# An antibody at the surface of cyanophage Pam3 gp18

A glutamate stands out at this binding site, offering a negative charge from a helix that it shares with an aromatic phenylalanine and tyrosine. It belongs to the target, a cyanophage baseplate Pam3 plug gp18 domain-containing protein, of which the sequence below may be one domain. The binder is an antibody Fv. All structures and binding verdicts here come from computation, and none from experiment.

Target sequence: MQSKKRLDGERMEAIKFNDANDIVTKVVLDNVQYRIRLTWNAVGEFWTLHLWDNDKKPLCCNLKIVPNFPLLMNHHRPGIPSGELIVLTDLEKITRSSFSNGAASLIYVTEAEFYGETV

Starting design: VH: QVQLQQSGPRLVRPSQTLSLTCAISGDSISNTDVAWSWIRQSPSRGLEWLGRTNYYRKWYNDYAVSVKSRITVNPDTSRNQFTLQLNSVTPEDTALYYCARDKQSERFGLPTVFDYWGQGTLVTVSS VL: QSALTQPASVSGSPGQSITISCTGTSSDVGYGKLLNWYQQHPDKAPKVLLYETNKRASGVSSRFSGSKSGNTASLTISGLQAEDQADYHCSSQTIFTPPVFGGGTKLTVL

Co-folded model of the target and the binder:
Amino acid sequence: MQSKKRLDGERMEAIKFNDANDIVTKVVLDNVQYRIRLTWNAVGEFWTLHLWDNDKKPLCCNLKIVPNFPLLMNHHRPGIPSGELIVLTDLEKITRSSFSNGAASLIYVTEAEFYGETV
Amino acid sequence: QVQLQQSGPRLVRPSQTLSLTCAISGDSISNTDVAWSWIRQSPSRGLEWLGRTNYYRKWYNDYAVSVKSRITVNPDTSRNQFTLQLNSVTPEDTALYYCARDKQSERFGLPTVFDYWGQGTLVTVSS
Amino acid sequence: QSALTQPASVSGSPGQSITISCTGTSSDVGYGKLLNWYQQHPDKAPKVLLYETNKRASGVSSRFSGSKSGNTASLTISGLQAEDQADYHCSSQTIFTPPVFGGGTKLTVL
């Protein structure tokens, strides 16, 4: 899958996944294959995200999804994508159905798009 | 309290480089929770964001498309200040220039609001 | 060019309420877009009034309130006072676009 430069005002492509309480999907981030696991915590009423490499080795675990917050910001190290995973929404709280009804979208933003050009 | 103090020449000839400096007190230019921006204001275009520098693990720059080929924003950690350089100016670059701190929103984790501004520097580009 | 449209001027009398609109396209109000409002008195730098659409900055009177519906953000000033006479600018931003400002609104207090 080719990386695509975004123009001003264009919508980011959402990472798609099935409508389920626990799902794993393959993604390409910075031209590298990863696996993302999304799980719904019905007691706490929140989603968590886990990032694995293509060989199912855990890279980041148990990242609580909060609206519009860069999930990888405090987790950068070798093997982790240099950009950010973000759930974009206008909601104050992301619900179980927020991804399936389109109120929230999981996106990846490259290092250049999120932080800018390195100096 | 955070204060931003601007300095630099007020008259620049066409084709030359516009250079301005913004000195920071009450905060660090290396504060990972903010970015440091230049914004200009003219009667014809209103407020216009030009670019920024920010530090998070590394130094980053981000520039407005309209000026990207001509602009440089440089941090200076030893003097706790940042500069604007705008090359090849024309009379269209005549404006009131501001530096500003772009504060990170708790909700989004990224700079989203200009909460402190410098006093402004009116730069005239004229022969 | 401004992507956000504001009326060029509004006026009101002391004690009245007035509303200033800021309208963009759907690309200005996409996911994660934040609407801010800045007040600018003559010969002064802008000062933030509202951020994240309706949150007041520190020290800002509760007479200032904000809302957003569809592609329009609104700044409402209740109990208008003489010192409210100023220019008012809206702005919009997201994580992957530069900040965009409206054209500004001059408020005159009669």

Antibody residues carry H: for the heavy chain or L: for the light chain, and target residues have no prefix. Numbering runs sequentially along each chain.

In the starting design, CDR-H2 meets that glutamate, E111, through a salt bridge from H:K58 and a hydrogen bond from H:Y60. H:W59 and H:N61 pair their backbones with the target's tail, while H:L110 and L:I95 rest against F114. Each step adds substitutions to the current lead, the best design so far, and is compared with it.

## The heavy-chain loops and CDR-L1

Q: In step 1, what do H:F108I in CDR-H3 and L:Y31F in CDR-L1 do?

A: Predicted affinity is about the same. The phenylalanine at H:108 only grazes N68, and isoleucine brushes F69 and P70 just as lightly. Without its hydroxyl, the ring at L:31 goes from faint contact with D90 and A103 to lying against L88, T89 and A103. That closer fit brings no net gain, and the starting design remains the current lead.

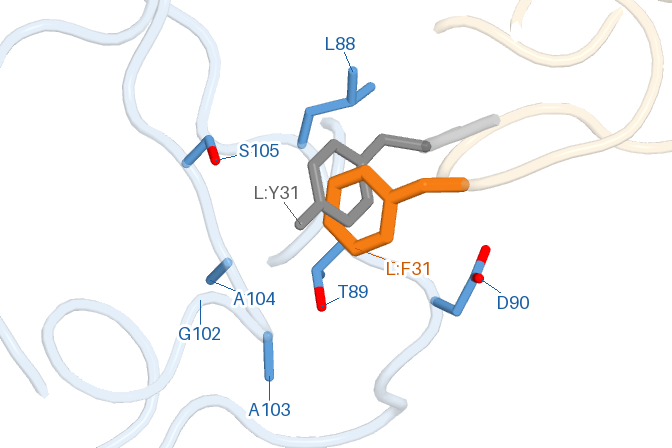
L:Y31F near L88, T89, D90 and A103, with the old side chain in gray, the new one in orange and target residues in blue. In every panel, a dashed line is a polar contact in that particular model; a bond that most other predictions lack is treated as absent in the text.

Q: Step 2 combines H:Y56F, H:R57N and H:Y60F, all in CDR-H2. How does it fare?

A: It is strongly disfavored by the calculation and is discarded. In the current lead, H:Y56 lies against M73 and Y115 and hydrogen-bonds to N74 and the M73 backbone. H:R57 leans on H76, and H:Y60 hydrogen-bonds to E111. The variant cannot be placed reliably, so its contacts are unknown. Removing the hydroxyls and shortening the arginine plausibly costs the loop its grip, though no single substitution can be blamed.

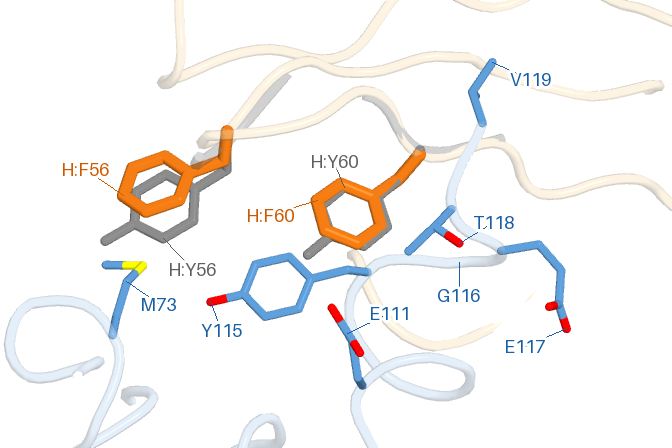
H:Y60F and H:Y56F, overlaid on the earlier pose, with target residues M73, E111 and Y115 through V119.

Q: What comes of step 3, with H:R107M and H:F108L in CDR-H3 plus L:Y31Q?

A: Binding is predicted to stay roughly level, so the current lead stands. Methionine keeps the arginine's slight contact with P67, N68 and F69 but lets go of D90. H:L108 settles against N68, and L:Q31 only skims D90. The pose also shifts: L:I95 trades F114 for V109, L:F96 reaches R6, and H:R52 approaches the similarly charged K5. Gains and losses may cancel.

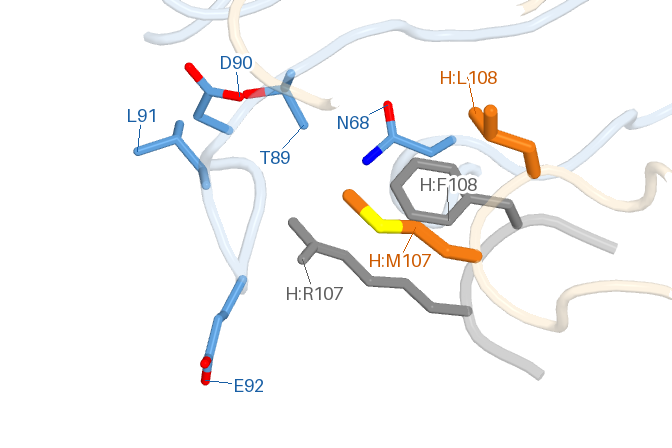
H:R107M and H:F108L beside target residues N68 and T89 through E92.

Q: How does step 4 turn out, pairing H:R52I and H:R57L in CDR-H2 with H:F108Y?

A: Predicted affinity is much lower, and none of these is kept. Beforehand, H:R52 has no lasting target contact, H:R57 rests on H76, and H:F108 grazes N68. Afterward, no trustworthy pose emerges. Exchanging charged arginines for hydrophobic side chains may unsettle CDR-H2 or reduce its attraction to the target's acidic end, but the new tyrosine could also contribute.

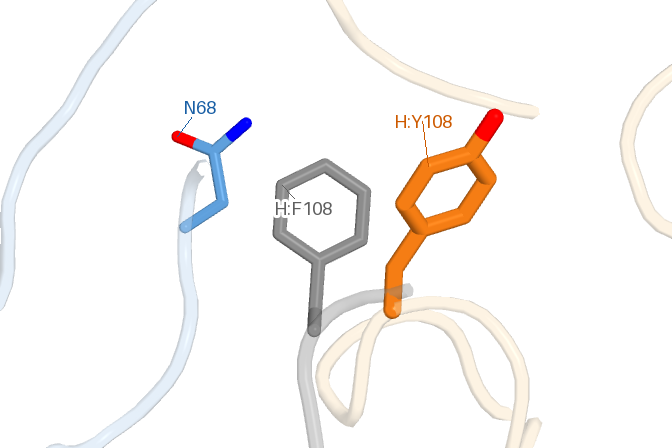
H:F108Y next to target residue N68.

Q: Step 5 brings H:G109N to CDR-H3 and L:Y31V to CDR-L1. What is the result?

A: The calculation has no real preference, and the current lead stays. The glycine makes no steady contact, while asparagine just reaches N68 and F69. Valine skims T89 and D90 where tyrosine skims D90 and A103. Both positions seem peripheral enough here to tolerate a change in size.

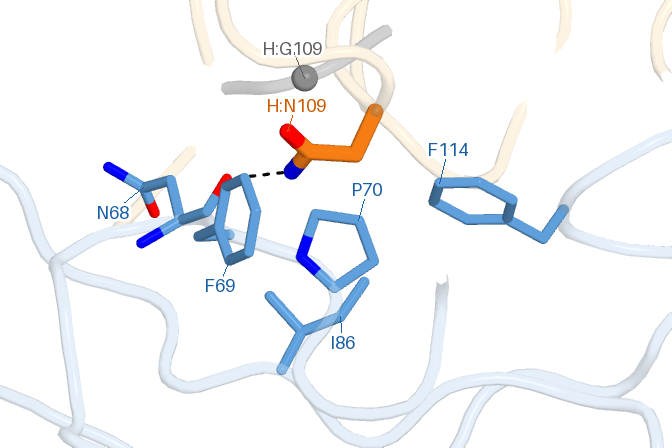
H:G109N with target residues N68, F69, P70, I86 and F114.

Q: What does L:Y31F do by itself in step 6?

A: It leaves predicted affinity essentially unchanged and is not retained. Either ring makes only glancing contact with D90 and A103, so the hydroxyl appears dispensable. The closer packing seen in step 1 does not recur.

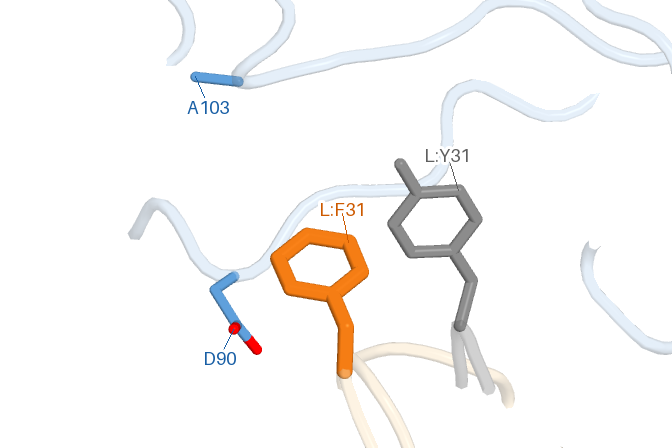
L:Y31F near target residues D90 and A103, with the old binder overlaid on the new pose.

## CDR-H2 and CDR-H3

Q: What happens in step 7, with H:R52E in CDR-H2 and H:R107T in CDR-H3?

A: The pair is predicted to weaken binding greatly and is dropped. H:R107 only brushes P67, N68, F69 and D90, H:R52 has no steady target partner, and the variant has no dependable pose, so contacts do not explain the loss. Step 4 also removes H:R52, which hints at an indirect role in supporting CDR-H2, although neither step isolates it.

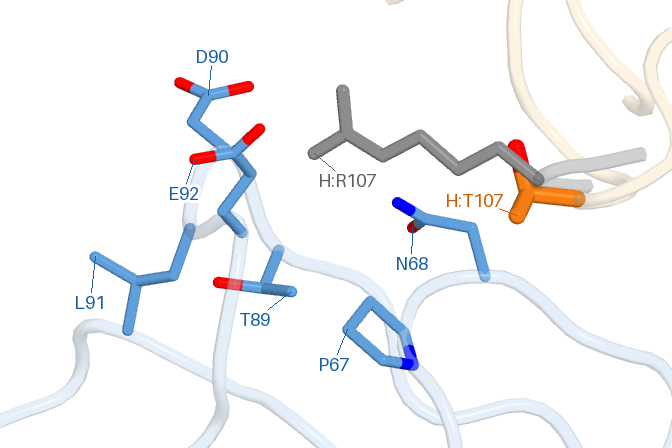
H:R107T alongside target residues P67, N68 and T89 through E92.

Q: Step 8 joins H:N54L in CDR-H2 to H:F108I. How does it compare?

A: This variant is expected to be a stronger binder and becomes the current lead, carrying both substitutions forward. Leucine grazes Y115 just as asparagine does, and isoleucine adds faint contact with F69 and P70 to that with N68. Elsewhere, L:F96 now rests on I107. Steps 1 and 6 suggest that H:F108I does little, so a nonpolar residue near the Y115 ring may be what helps, but H:N54L is not tested alone.

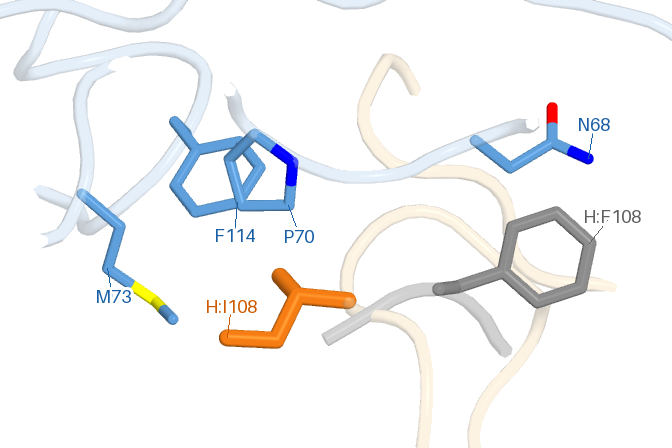
H:F108I with target residues N68, P70, M73 and F114.

## The light-chain loops and CDR-H2

Q: In step 9, what follows from L:T97W and L:P98F in CDR-L3?

A: Predicted affinity falls sharply, and the current lead is unchanged. The threonine lightly touches K5 and R6, and the proline touches K5 as faintly. The variant's placement is too uncertain to read. Losing proline's backbone constraint may reshape the loop, or adjacent bulky rings may crowd the target's N-terminal segment.

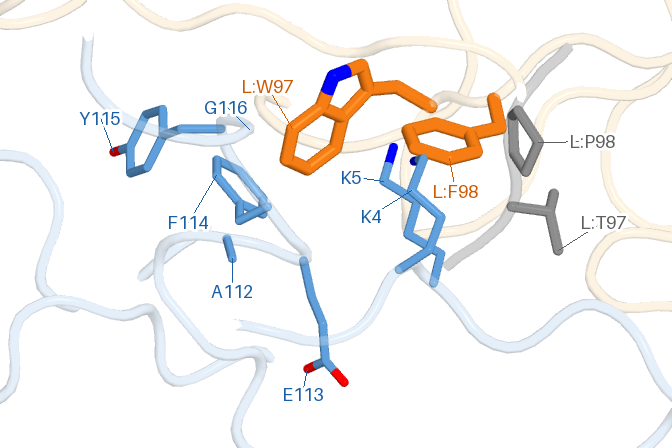
L:T97W and L:P98F, overlaid on the earlier pose, with target residues K4, K5 and A112 through G116.

Q: Step 10 makes H:Y60K in CDR-H2, L:S26K in CDR-L1 and L:T97Q in CDR-L3. What is their effect?

A: They are predicted to diminish binding severely and are set aside. H:Y60 hydrogen-bonds to E111 and spreads its ring against E111, Y115, G116 and T118. By contrast, L:S26 has no steady contact and L:T97 only grazes K5 and R6. With no reliable pose for the variant, the lost tyrosine is a likely cause but an unproven one.

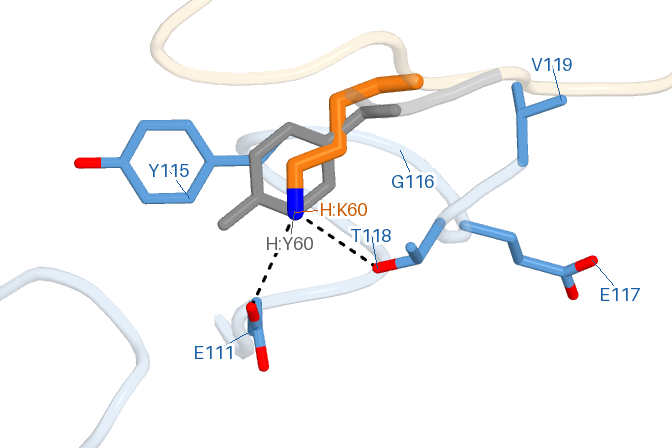
H:Y60K beside target residues E111 and Y115 through V119.

Q: What if H:Y60K comes with L:S27G in CDR-L1 and L:I95L in CDR-L3, as in step 11?

A: Predicted affinity is lower, so the current lead holds. The lysine forms a salt bridge with E111 and lies along Y115 through T118, and H:Y56 gains a hydrogen bond to Y115. However, H:K58 loses its own bridge to E111, so the new charge may simply displace a neighbor while giving up the ring. Position L:95 keeps I86 and swaps F114 for L88, while L:27 has no steady contact either way.

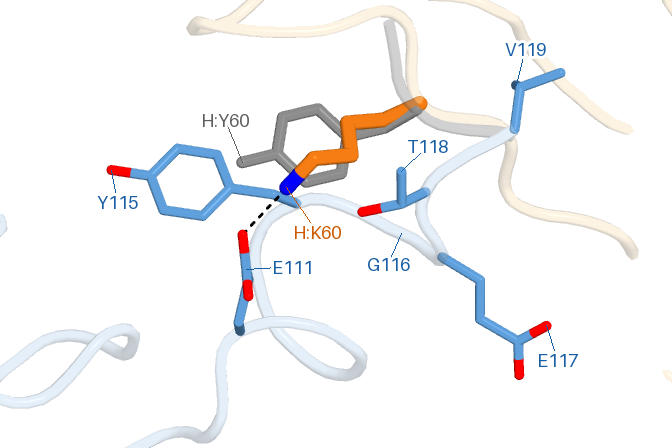
H:Y60K with target residues E111, Y115, G116, E117 and T118.

Q: How do the heavy-chain substitutions H:L54I, H:Y60L and H:I108R perform in step 12?

A: The variant is expected to be a far weaker binder and is not kept. It gives no credible pose. H:L54 only skims Y115, and H:I108 only skims N68, F69 and P70, leaving H:Y60 with the most to lose. Leucine cannot hydrogen-bond to E111 or offer a flat ring, which may explain the drop, though the other substitutions could add to it.

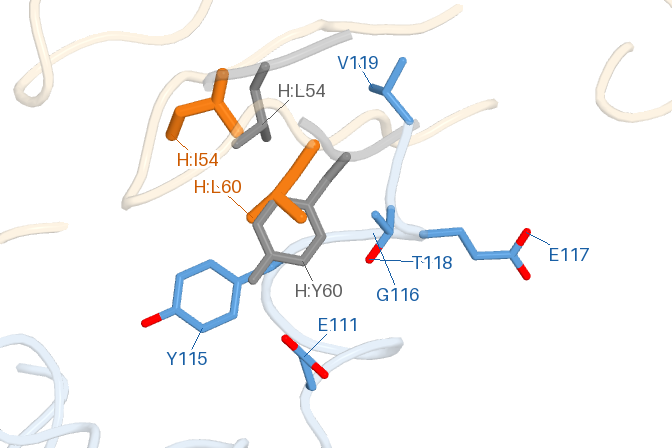
H:Y60L and H:L54I near target residues E111 and Y115 through V119.

Q: Step 13 combines H:Y56Q in CDR-H2 with L:I95L and L:T97W in CDR-L3. What results?

A: The combination is favored by the calculation and becomes the current lead. Glutamine keeps Y115 but gives up the tyrosine's packing and hydrogen bond with M73. L:L95 keeps I86 and leaves F114 for N68 and L88. L:W97 lies against R6, which threonine only grazes, and L:F96 gains I86. Fuller CDR-L3 packing is a plausible reason, since leucine suits the nonpolar strand and tryptophan pairs well with arginine. Tryptophan's acceptance here also shifts suspicion in step 9 toward L:P98F or the pairing.

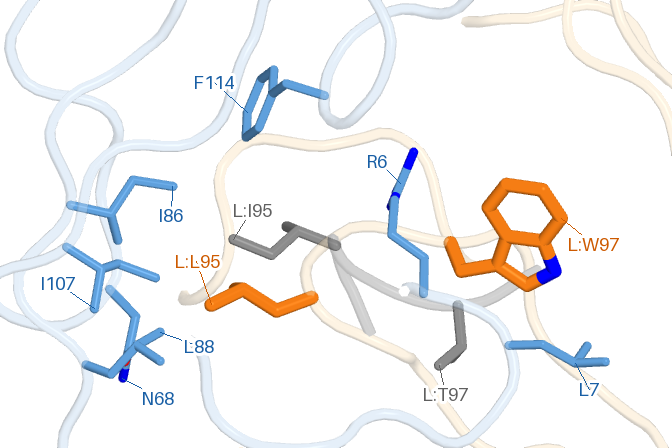
L:I95L and L:T97W among target residues R6, N68, I86, L88 and F114.

Q: What does step 14 show, with H:Q56Y alone?

A: Predicted binding hardly moves, and the current lead keeps glutamine. Tyrosine retains Y115, regains M73 and hydrogen-bonds to N74 and the M73 backbone, while H:R52 gains a hydrogen bond to the Y115 backbone. These bonds may only repay the cost of removing water from the polar groups. Tyrosine's dispensability here suggests that the loss in step 2 owes more to H:R57N or H:Y60F.

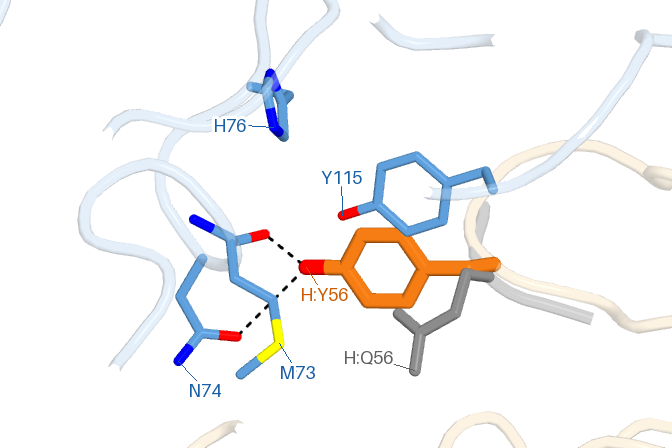
H:Q56Y with target residues M73, N74, H76 and Y115.

## The CDR-H3 edge

Q: In step 15, what does H:Q104M in CDR-H3 do?

A: It is predicted to boost binding greatly and is carried into the current lead. Glutamine just brushes M73, and methionine has no steady target contact, so direct contacts do not explain the gain. Elsewhere, H:R57 forms a salt bridge with E111, while L:F96 loses I86 and L:W97 loses R6. The less polar side chain may alter how CDR-H3 sits and thereby reseat the antibody.

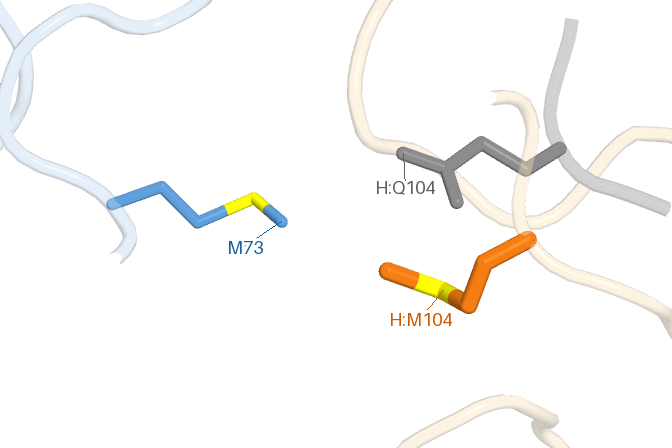
H:Q104M near target residue M73.

## The whole interface

The best design overall is that of step 15, with predicted affinity far higher than the start's and a confidently modelled interface. It carries H:N54L, H:Y56Q, H:Q104M, H:F108I, L:I95L and L:T97W.

Final design: VH: QVQLQQSGPRLVRPSQTLSLTCAISGDSISNTDVAWSWIRQSPSRGLEWLGRTLYQRKWYNDYAVSVKSRITVNPDTSRNQFTLQLNSVTPEDTALYYCARDKMSERIGLPTVFDYWGQGTLVTVSS VL: QSALTQPASVSGSPGQSITISCTGTSSDVGYGKLLNWYQQHPDKAPKVLLYETNKRASGVSSRFSGSKSGNTASLTISGLQAEDQADYHCSSQTLFWPPVFGGGTKLTVL

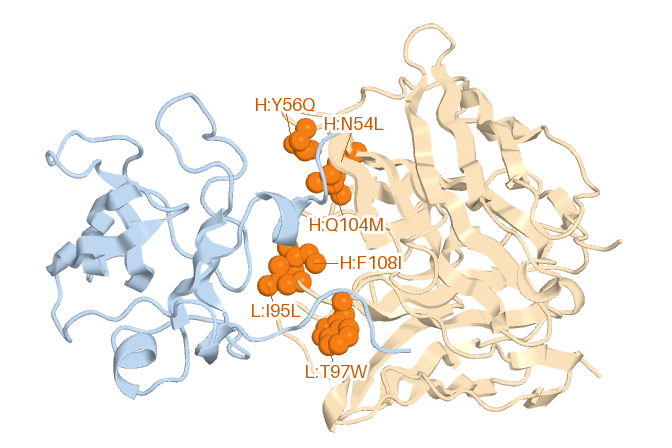
The whole final complex, with the target in pale blue, the binder in pale orange and side chains that differ from the start as orange spheres.

The predictions favor a binder that surrounds E111 with positive charges at H:57 and H:58 and a tyrosine at H:60, whose ring also covers Y115 and the start of the tail. H:W59 and H:N61 hold that tail through backbone hydrogen bonds to V119 and E117. Nonpolar side chains carry much of the rest: H:L110 on F114, L:L95 on I86, and L:F96 among L7, L88, I107 and V109. Methionine is favored at H:104, and probably leucine at H:54, despite little direct contact.

The calculations tolerate variety at L:31, isoleucine or leucine in place of phenylalanine at H:108, and either glutamine or tyrosine at H:56. They argue against replacing H:Y60, H:R57, H:R52 or L:P98, since every variant that does so is disfavored, although each of those variants carries other substitutions too.